The target was a MarR family DNA-binding transcriptional regulator from Sphingobacteriaceae.

Target sequence: MKDTHLASSLRNVTSKLFKRLRQQINTIDNLSITEISTLSNLYNHQPLFPSQMAEMVKIKAQSMSQIINKLEEANLILKTPSETDKRKVSVSLSGFGKEMVDKTRFERDEWLNEAIEHHLSVADKKLLQEAVALMEKLAEYK

Starting minibinder: SRIERRAREFARRLRGLSLERRLYGLIMLLYFLIEAERARANGEEEEVLDSFEVDMDVFFFFYGPQ

Computed backbone of the complex, before any changes:
Amino acid sequence: MKDTHLASSLRNVTSKLFKRLRQQINTIDNLSITEISTLSNLYNHQPLFPSQMAEMVKIKAQSMSQIINKLEEANLILKTPSETDKRKVSVSLSGFGKEMVDKTRFERDEWLNEAIEHHLSVADKKLLQEAVALMEKLAEYK
Amino acid sequence: SRIERRAREFARRLRGLSLERRLYGLIMLLYFLIEAERARANGEEEEVLDSFEVDMDVFFFFYGPQ
């Protein structure tokens, strides 16, 4: 009938691996993925207004205000009054914030490569390469 | 569907990356495709798509071409 055992196993393993891989970004004070995305947007596009920041990560302004407060308390961002409208504030990374993003980018590459090289046999790596091709088929066919 | 179209676009962007980074991206993609099926049944598909877009942007920020 159906291969529900395989689909269930794939769901479980995928969920566990995704959560583990996502933890590799979490080297900055237990930030959420949305908070990390906010820092990355500042890294590439600063200065930004809070409304622009909220739109870029697809959350409401109230939620972004909470994120901005948390990041400011952690000394990762700076607020500066807008030159064109003193009632608006412009947001950018602090020097510490930029250093933490740069450090995370540098450190991120090592974990998965080390796990594969250290914990998998040559035969396991070959099998994994074949599985990647199947995963690509699944991702593109549907 | 919008999630399937976005997933195919994401998968195409993965092809230029190392094996390890492609594996990361494929795991994330499959995770979100599975979540999309559940979310469609519950009327939460837009929320899953928004989350996928955020995770996709973060992924390429850290693992995409520098």
């Amino acid at each position: 009938m159906k291969d529900t055992h395989l689909a269930s196993s794939l769901r479980n393993v995928t969920s566990k691996l995704f959560k583990r891989l996502r933890q590799q970004i979490n080297t900055i004070d237990n930030l959420s993925i949305t908070e990390i995305s906010t820092l990355s947007n500042l890294y590439n596009h600063q200065p930004l207004f809070p409304s622009q920041m909220a739109e870029m990560v697809k959350i409401k302004a109230q939620s972004m205000s909470q994120i901005i407060n948390k990041l400011e308390e952690a000394n990762l961002i700076l607020k500066t009054p807008s030159e064109t409208d003193k009632r608006k504030v412009s947001v950018s990374l602090s020097g510490f914030g930029k250093e933490m993003v740069d450090k995370t980018r540098f450190e991120r590459d090592e974990w998965l490569n080390e796990a594969i090289e250290h914990h998998l046999s040559v035969a396991d790596k070959k099998l994994l390469q074949e599985a990647v091709a199947l995963m690509e088929k699944l991702a593109e066919y549907k | 569907s919008r999630i399937e179209r976005r997933a195919r676009e994401f998968a195409r962007r993965l092809r230029g990356l190392s094996l390890e980074r492609r594996l990361y991206g494929l795991i994330m993609l499959l995770y979100f495709l599975i979540e999309a099926e559940r979310a469609r049944a519950n009327g939460e598909e837009e929320e899953v798509l928004d989350s996928f877009e955020v995770d996709m942007d973060v992924f390429f920020f850290f693992y995409g071409p520098q």

All structures and binding outcomes here were computed, and none was checked by experiment.

The first step was E20D + D55W. On the binder's second helix, Glu20 lay against target Asn113, and on its third, Asp55 formed a salt bridge with target Arg22. Predicted affinity increased, and the variant became the parent sequence. Asp20 touched target Leu112 as well as Asn113, while Trp55 spread across target Phe18, Arg22, Ile25 and Ile33. Burying more nonpolar surface may have repaid the lost salt bridge, though either replacement could have been responsible.

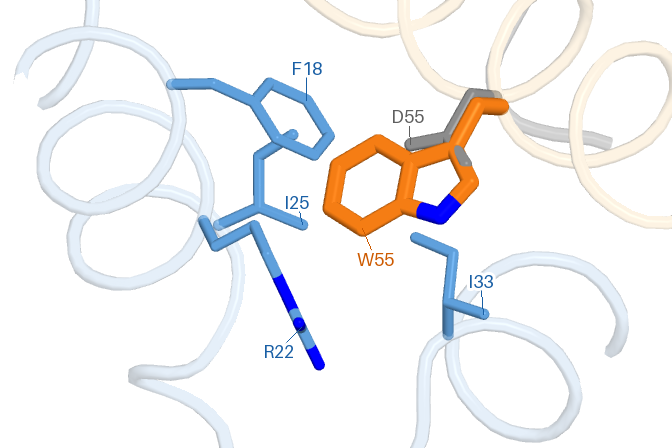
D55W with target Phe18, Arg22, Ile25 and Ile33, showing the old side chain in gray, the new in orange and target residues in blue. Here and below, any dashes link polar atoms that lie close in one sampled model; some don't hold up in repeat predictions, and the text doesn't count them.

Next came R22E + M28I, both on the second helix, where the binder's Arg22 paired with target Glu136 and Met28 touched target Phe18. Predicted affinity was essentially unchanged, and the parent sequence stayed. Ile28 still met Phe18, while Glu22 rested on target Val132, close to the like charge of Glu136. Added contacts from binder Leu30 and Leu33 to target Leu138 and Ala139 perhaps offset the repulsion.

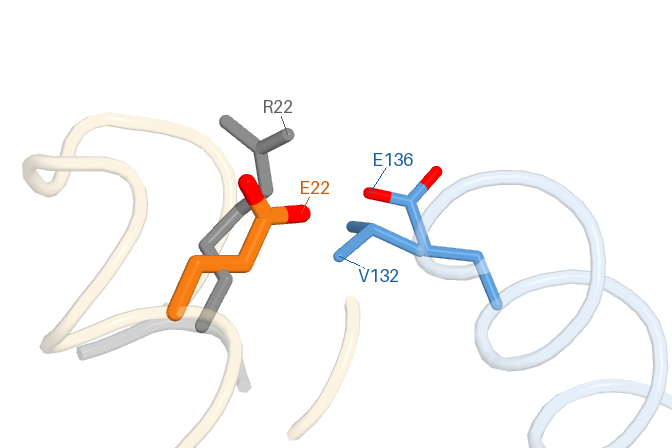
R22E beside target Val132 and Glu136.

D20F + L26V changed the binder's Asp20, which touched target Leu112 and Asn113, and Leu26, which sat further along the helix against target Met135 and Glu136. The pair was expected to hurt and was dropped. Phe20 additionally reached target Ile116, and Val26 kept both partners, but binder Leu23 lost Met135. The shorter valine may have loosened the packing, or the ring may have suited the partly polar site poorly.

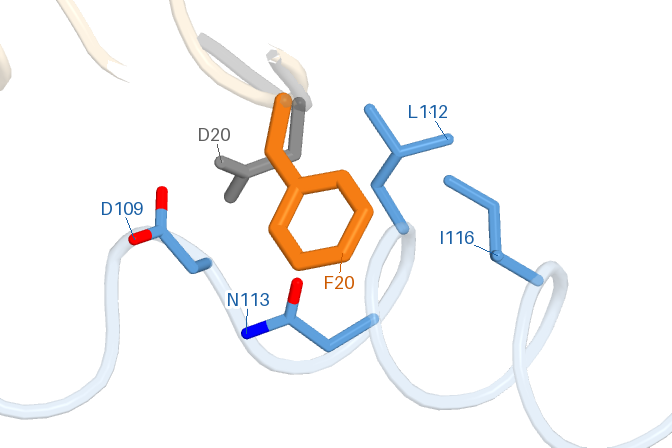
D20F among target Asp109, Leu112, Asn113 and Ile116.

In R22E + D57E, the binder arginine paired with target Glu136 was replaced along with Asp57, a third-helix residue with no lasting target contact. The result was a large predicted loss. The complex could not be modelled reliably, leaving no new contacts to inspect. Repulsion from Glu136 may have contributed, but R22E had been tolerated alongside M28I, so charge reversal alone was an incomplete explanation.

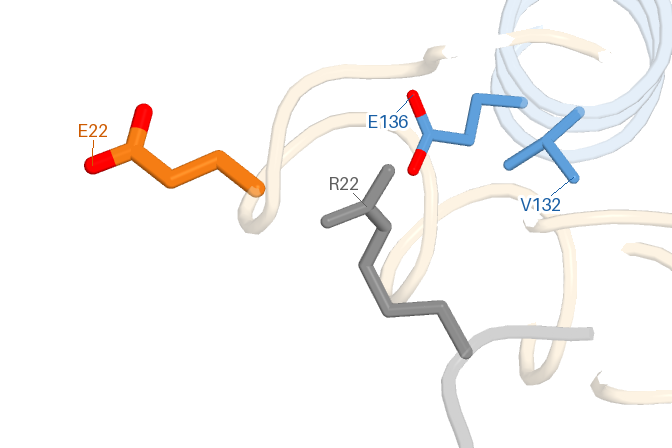
R22E laid onto the parent's pose, with target Val132 and Glu136.

The fifth step, R22E + Y24E + M28I, altered the binder residues touching target Glu136, Leu21 with Leu112, and Phe18, respectively. Predicted affinity decreased sharply, and no trustworthy binding arrangement emerged. Only Y24E separated this variant from the neutral second step. In that background, exchanging an aromatic ring for another negative charge probably asked too much of a helix facing leucines and acidic residues.

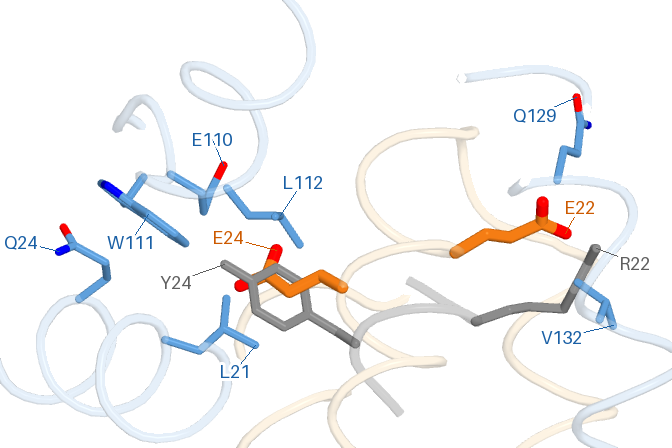
Y24E and R22E with target Leu21, Gln24, Glu110, Trp111, Leu112, Gln129 and Val132.

A11I + Y24F + L26R involved the binder's first helix, where Ala11 grazed target Ala139 and Glu140, as well as Tyr24 against target Leu21 and Leu112, and Leu26 against target Met135 and Glu136. This variant was expected to be a much weaker binder. Its placement on the target was uncertain. Arg26 was a natural suspect, since it put a long, charged side chain into a packed position, but the other replacements could not be cleared.

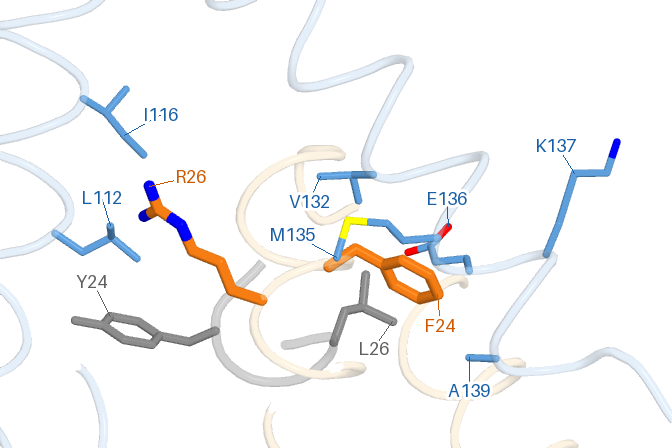
L26R and Y24F laid onto the parent's pose, near target Leu112, Ile116, Val132, Met135, Glu136 and Ala139.

L26R + L29D replaced two binder leucines about a helical turn apart, one on target Met135 and Glu136, the other on target Ala139. A large predicted loss followed, again without a dependable model, and the parent sequence stood. Both variants carrying Arg26 had fared badly, suggesting that nonpolar packing here mattered more than a possible salt bridge to Glu136.

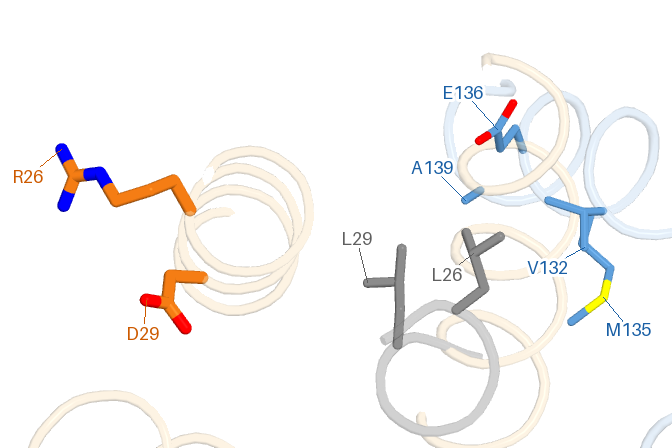
L26R and L29D laid onto the parent's pose, with target Val132, Met135, Glu136 and Ala139.

The eighth step was D20V + R21Q + Q66F. Binder Asp20 touched target Leu112 and Asn113, Arg21 had no consistent partner, and the terminal Gln66 hydrogen-bonded to target Arg105. Predicted affinity decreased, so none was kept. Val20 held the same neighbours, Gln21 brushed target Arg108, and Phe66 leaned on Arg105. Losing the hydrogen bond was one plausible cost; another was a nonpolar residue at position 20, as in the third step.

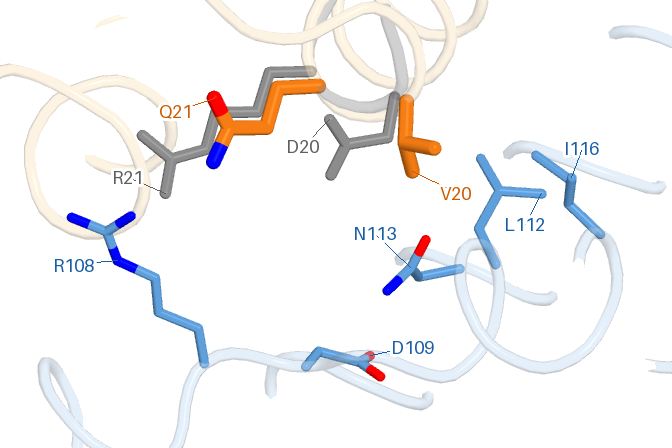
D20V and R21Q with target Arg108, Asp109, Leu112, Asn113 and Ile116.

Y24E + F52L changed the binder tyrosine lying against target Leu21 and Leu112, plus a third-helix phenylalanine without a stable target contact. There was no clear predicted gain or loss, and the parent sequence was retained. Glu24 touched both leucines, presumably through its methylene groups, and Leu52 remained uninvolved. Binder Arg21 gained a hydrogen bond to the backbone of target Asp109. The tyrosine ring thus seemed dispensable here, with binder Arg22 and Met28 intact.

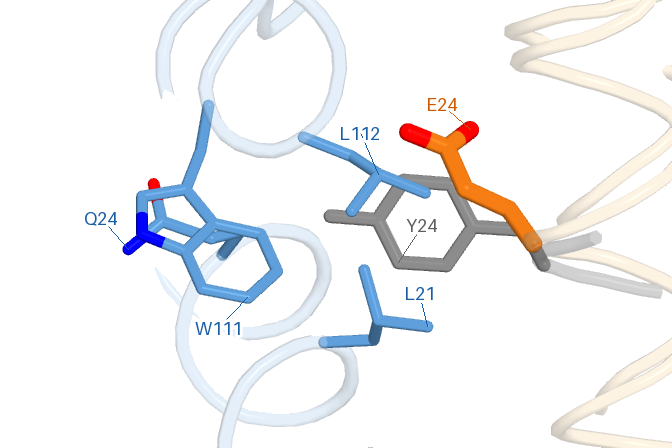
Y24E beside target Leu21, Gln24, Trp111 and Leu112.

Then came I34Y + F52L + W55E. Binder Ile34, late in the second helix, touched target Arg11; Phe52 had no regular partner; and Trp55 covered target Phe18, Arg22, Ile25 and Ile33. The combination was expected to help and became the parent sequence. Tyr34 reached target Leu10 as well as Arg11, while Glu55 restored the salt bridge to target Arg22 and still touched Ile33. Glutamate may have combined aspartate's charge with some of tryptophan's packing, although its share of the gain was not isolated.

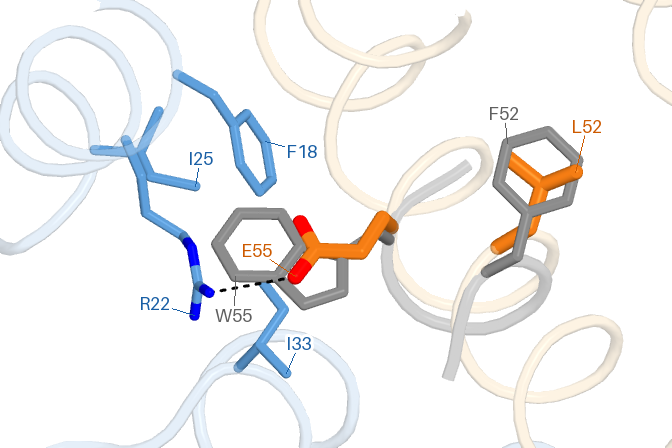
W55E and F52L with target Phe18, Arg22, Ile25 and Ile33.

M28F + Y34L acted on binder Met28, against target Phe18, and Tyr34, against target Leu10 and Arg11. It brought a predicted loss and was set aside. Phe28 added target Leu21, whereas Leu34 kept only Arg11, and binder Tyr63 lost a hydrogen bond to target Gln24. This fitted a preference for tyrosine's reach at position 34, but a rigid ring at 28 might also have disturbed nearby packing.

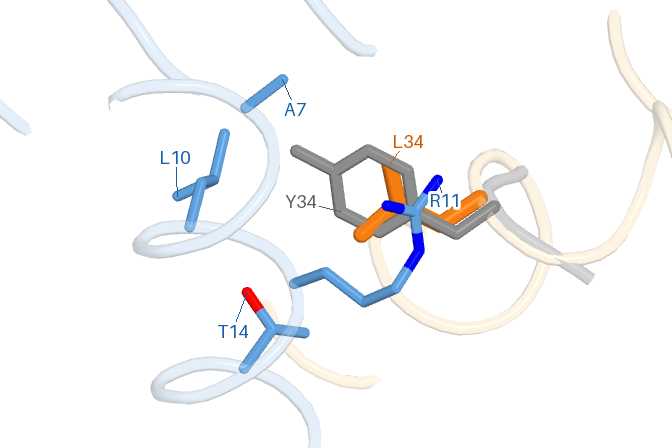
Y34L with target Ala7, Leu10, Arg11 and Thr14.

The twelfth step was D20E + F62L. Binder Asp20 touched target Leu112 and Asn113 near Glu110. On the third helix, Phe62 nestled among target Ile25, Ile36, Thr104 and Arg105, its backbone hydrogen-bonded to Arg108. The variant was expected to be a weaker binder and was not carried forward. Leu62 retained only Ile25, and Glu20 shifted to target Ile116, near the acidic Glu117. An underfilled pocket around position 62 seemed the likeliest cause, though the same step also undid E20D.

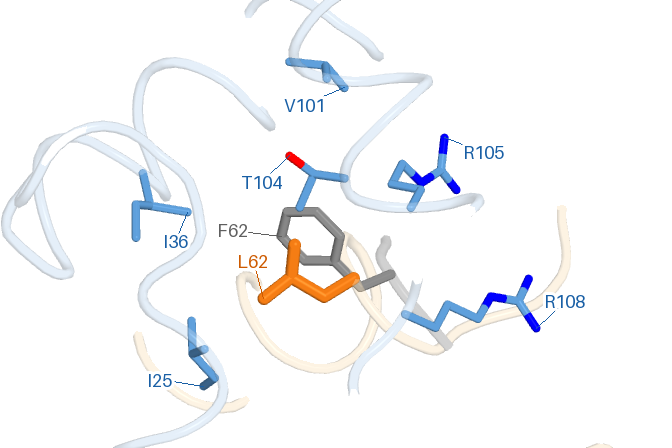
F62L among target Ile25, Ile36, Val101, Thr104, Arg105 and Arg108.

Y24A + L26I changed binder Tyr24, which by then both touched target Leu21 and hydrogen-bonded to its backbone, and Leu26, still on target Met135 and Glu136. Predicted affinity increased, giving a new parent sequence. Ala24 still touched Leu21, and Ile26 kept both partners. On the binder's first helix, Arg8 traded its packing contacts for a hydrogen bond to the backbone of target Ala139, and Arg15 settled against Glu136. The helices may have seated differently, but the local contacts did not explain the gain.

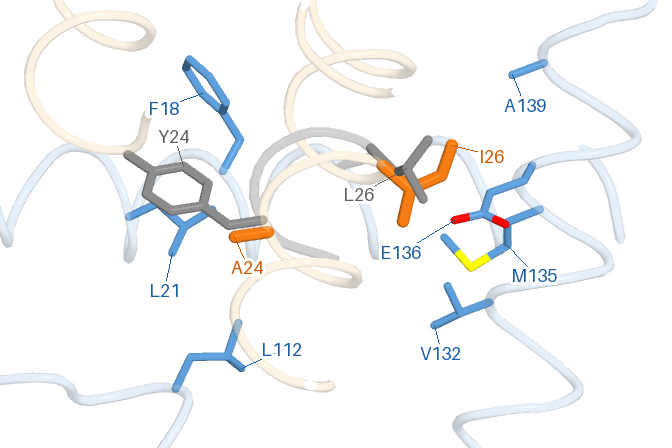
L26I and Y24A with target Phe18, Leu21, Leu112, Val132, Met135, Glu136 and Ala139.

In A24E + I26L + Y34I, the outgoing binder residues were Ala24 on target Leu21, Ile26 on target Met135 and Glu136, and Tyr34, now on target Arg11 and Thr14. These replacements were expected to hurt considerably. Glu24 added target Leu112, and the other two kept their neighbours, while binder Arg8 lost its bond to Ala139. Such similar contacts explained little, though the step removed three residues that had arrived with predicted gains.

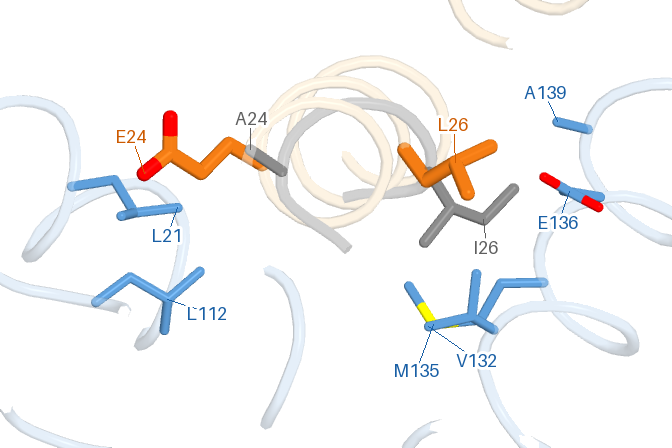
I26L and A24E with target Leu21, Leu112, Val132, Met135, Glu136 and Ala139.

A24E + I26L + M28I changed the same Ala24 and Ile26, together with binder Met28, which lay against target Phe18 and Leu21. Predicted affinity decreased steeply. Glu24 and Leu26 made the same contacts as in the previous step, Ile28 lost Leu21, and the Arg8 bond again disappeared. With Tyr34 intact, suspicion fell on the shared pair. Glutamate had been a passable substitute for tyrosine, but Glu24 with Leu26 appeared much poorer than Ala24 with Ile26, perhaps partly because it placed charge between target leucines.

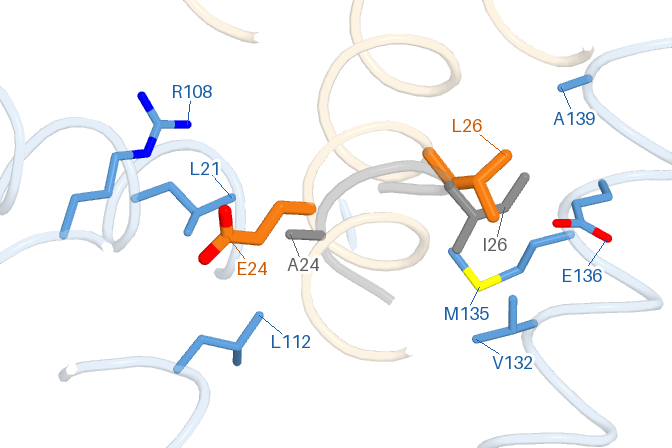
I26L and A24E with target Leu21, Arg108, Leu112, Val132, Met135, Glu136 and Ala139.

M28R + D50S replaced that same binder methionine on target Phe18 and Leu21, and the third-helix Asp50, which formed a salt bridge with target Lys58. The outcome was a predicted loss, and the parent sequence stayed. Arg28 touched only Phe18, and Ser50 made no persistent contact. Both the broken salt bridge and a charge on a hydrophobic patch could have contributed.

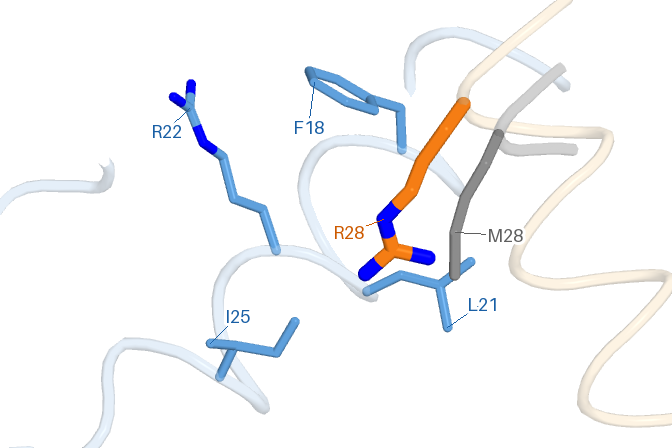
M28R with target Phe18, Leu21, Arg22 and Ile25.

The best design was therefore that of the thirteenth step, carrying E20D + Y24A + L26I + I34Y + F52L + D55E relative to the start. Its interface was modelled with confidence, and it was expected to be a far stronger binder than the starting design.

Final sequence: SRIERRAREFARRLRGLSLDRRLAGIIMLLYFLYEAERARANGEEEEVLDSLEVEMDVFFFFYGPQ

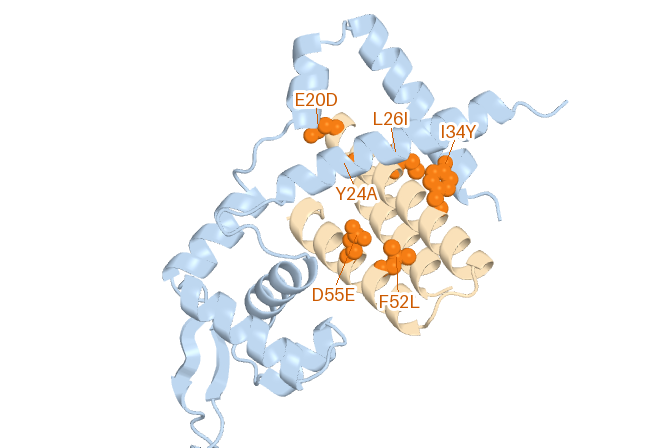
The whole final complex, with the target pale blue, the binder pale orange and side chains that differ from the start as orange spheres.

Overall, the predictions favored a largely nonpolar face on the binder's second helix: Ile27, Met28, Tyr31 and Phe32 around target Phe18, and Ile26, Leu29 and Leu30 along the target stretch from Met135 to Ala139. Small Ala24 together with branched Ile26 did best, and Tyr34 appeared to suit the surface at target Arg11. On the third helix, they favored aromatic Phe62 between target Ile25, Ile36 and Arg105. Its neighbours Phe59, Phe61 and Tyr63 also made broad contacts but were never varied.

Around this core, the favored design kept a short Asp20, acidic residues at 50 and 55 facing target Lys58 and Arg22, arginines at 15 and 22 facing target Glu136, and Gln66 hydrogen-bonded to target Arg105. The predictions went against variants with charge at binder positions 26, 28 or 29, nonpolar residues at 20, or a smaller side chain at 62, and against combining glutamates at 22 and 24. Because every step changed several residues, these preferences were better supported as combinations than as single replacements.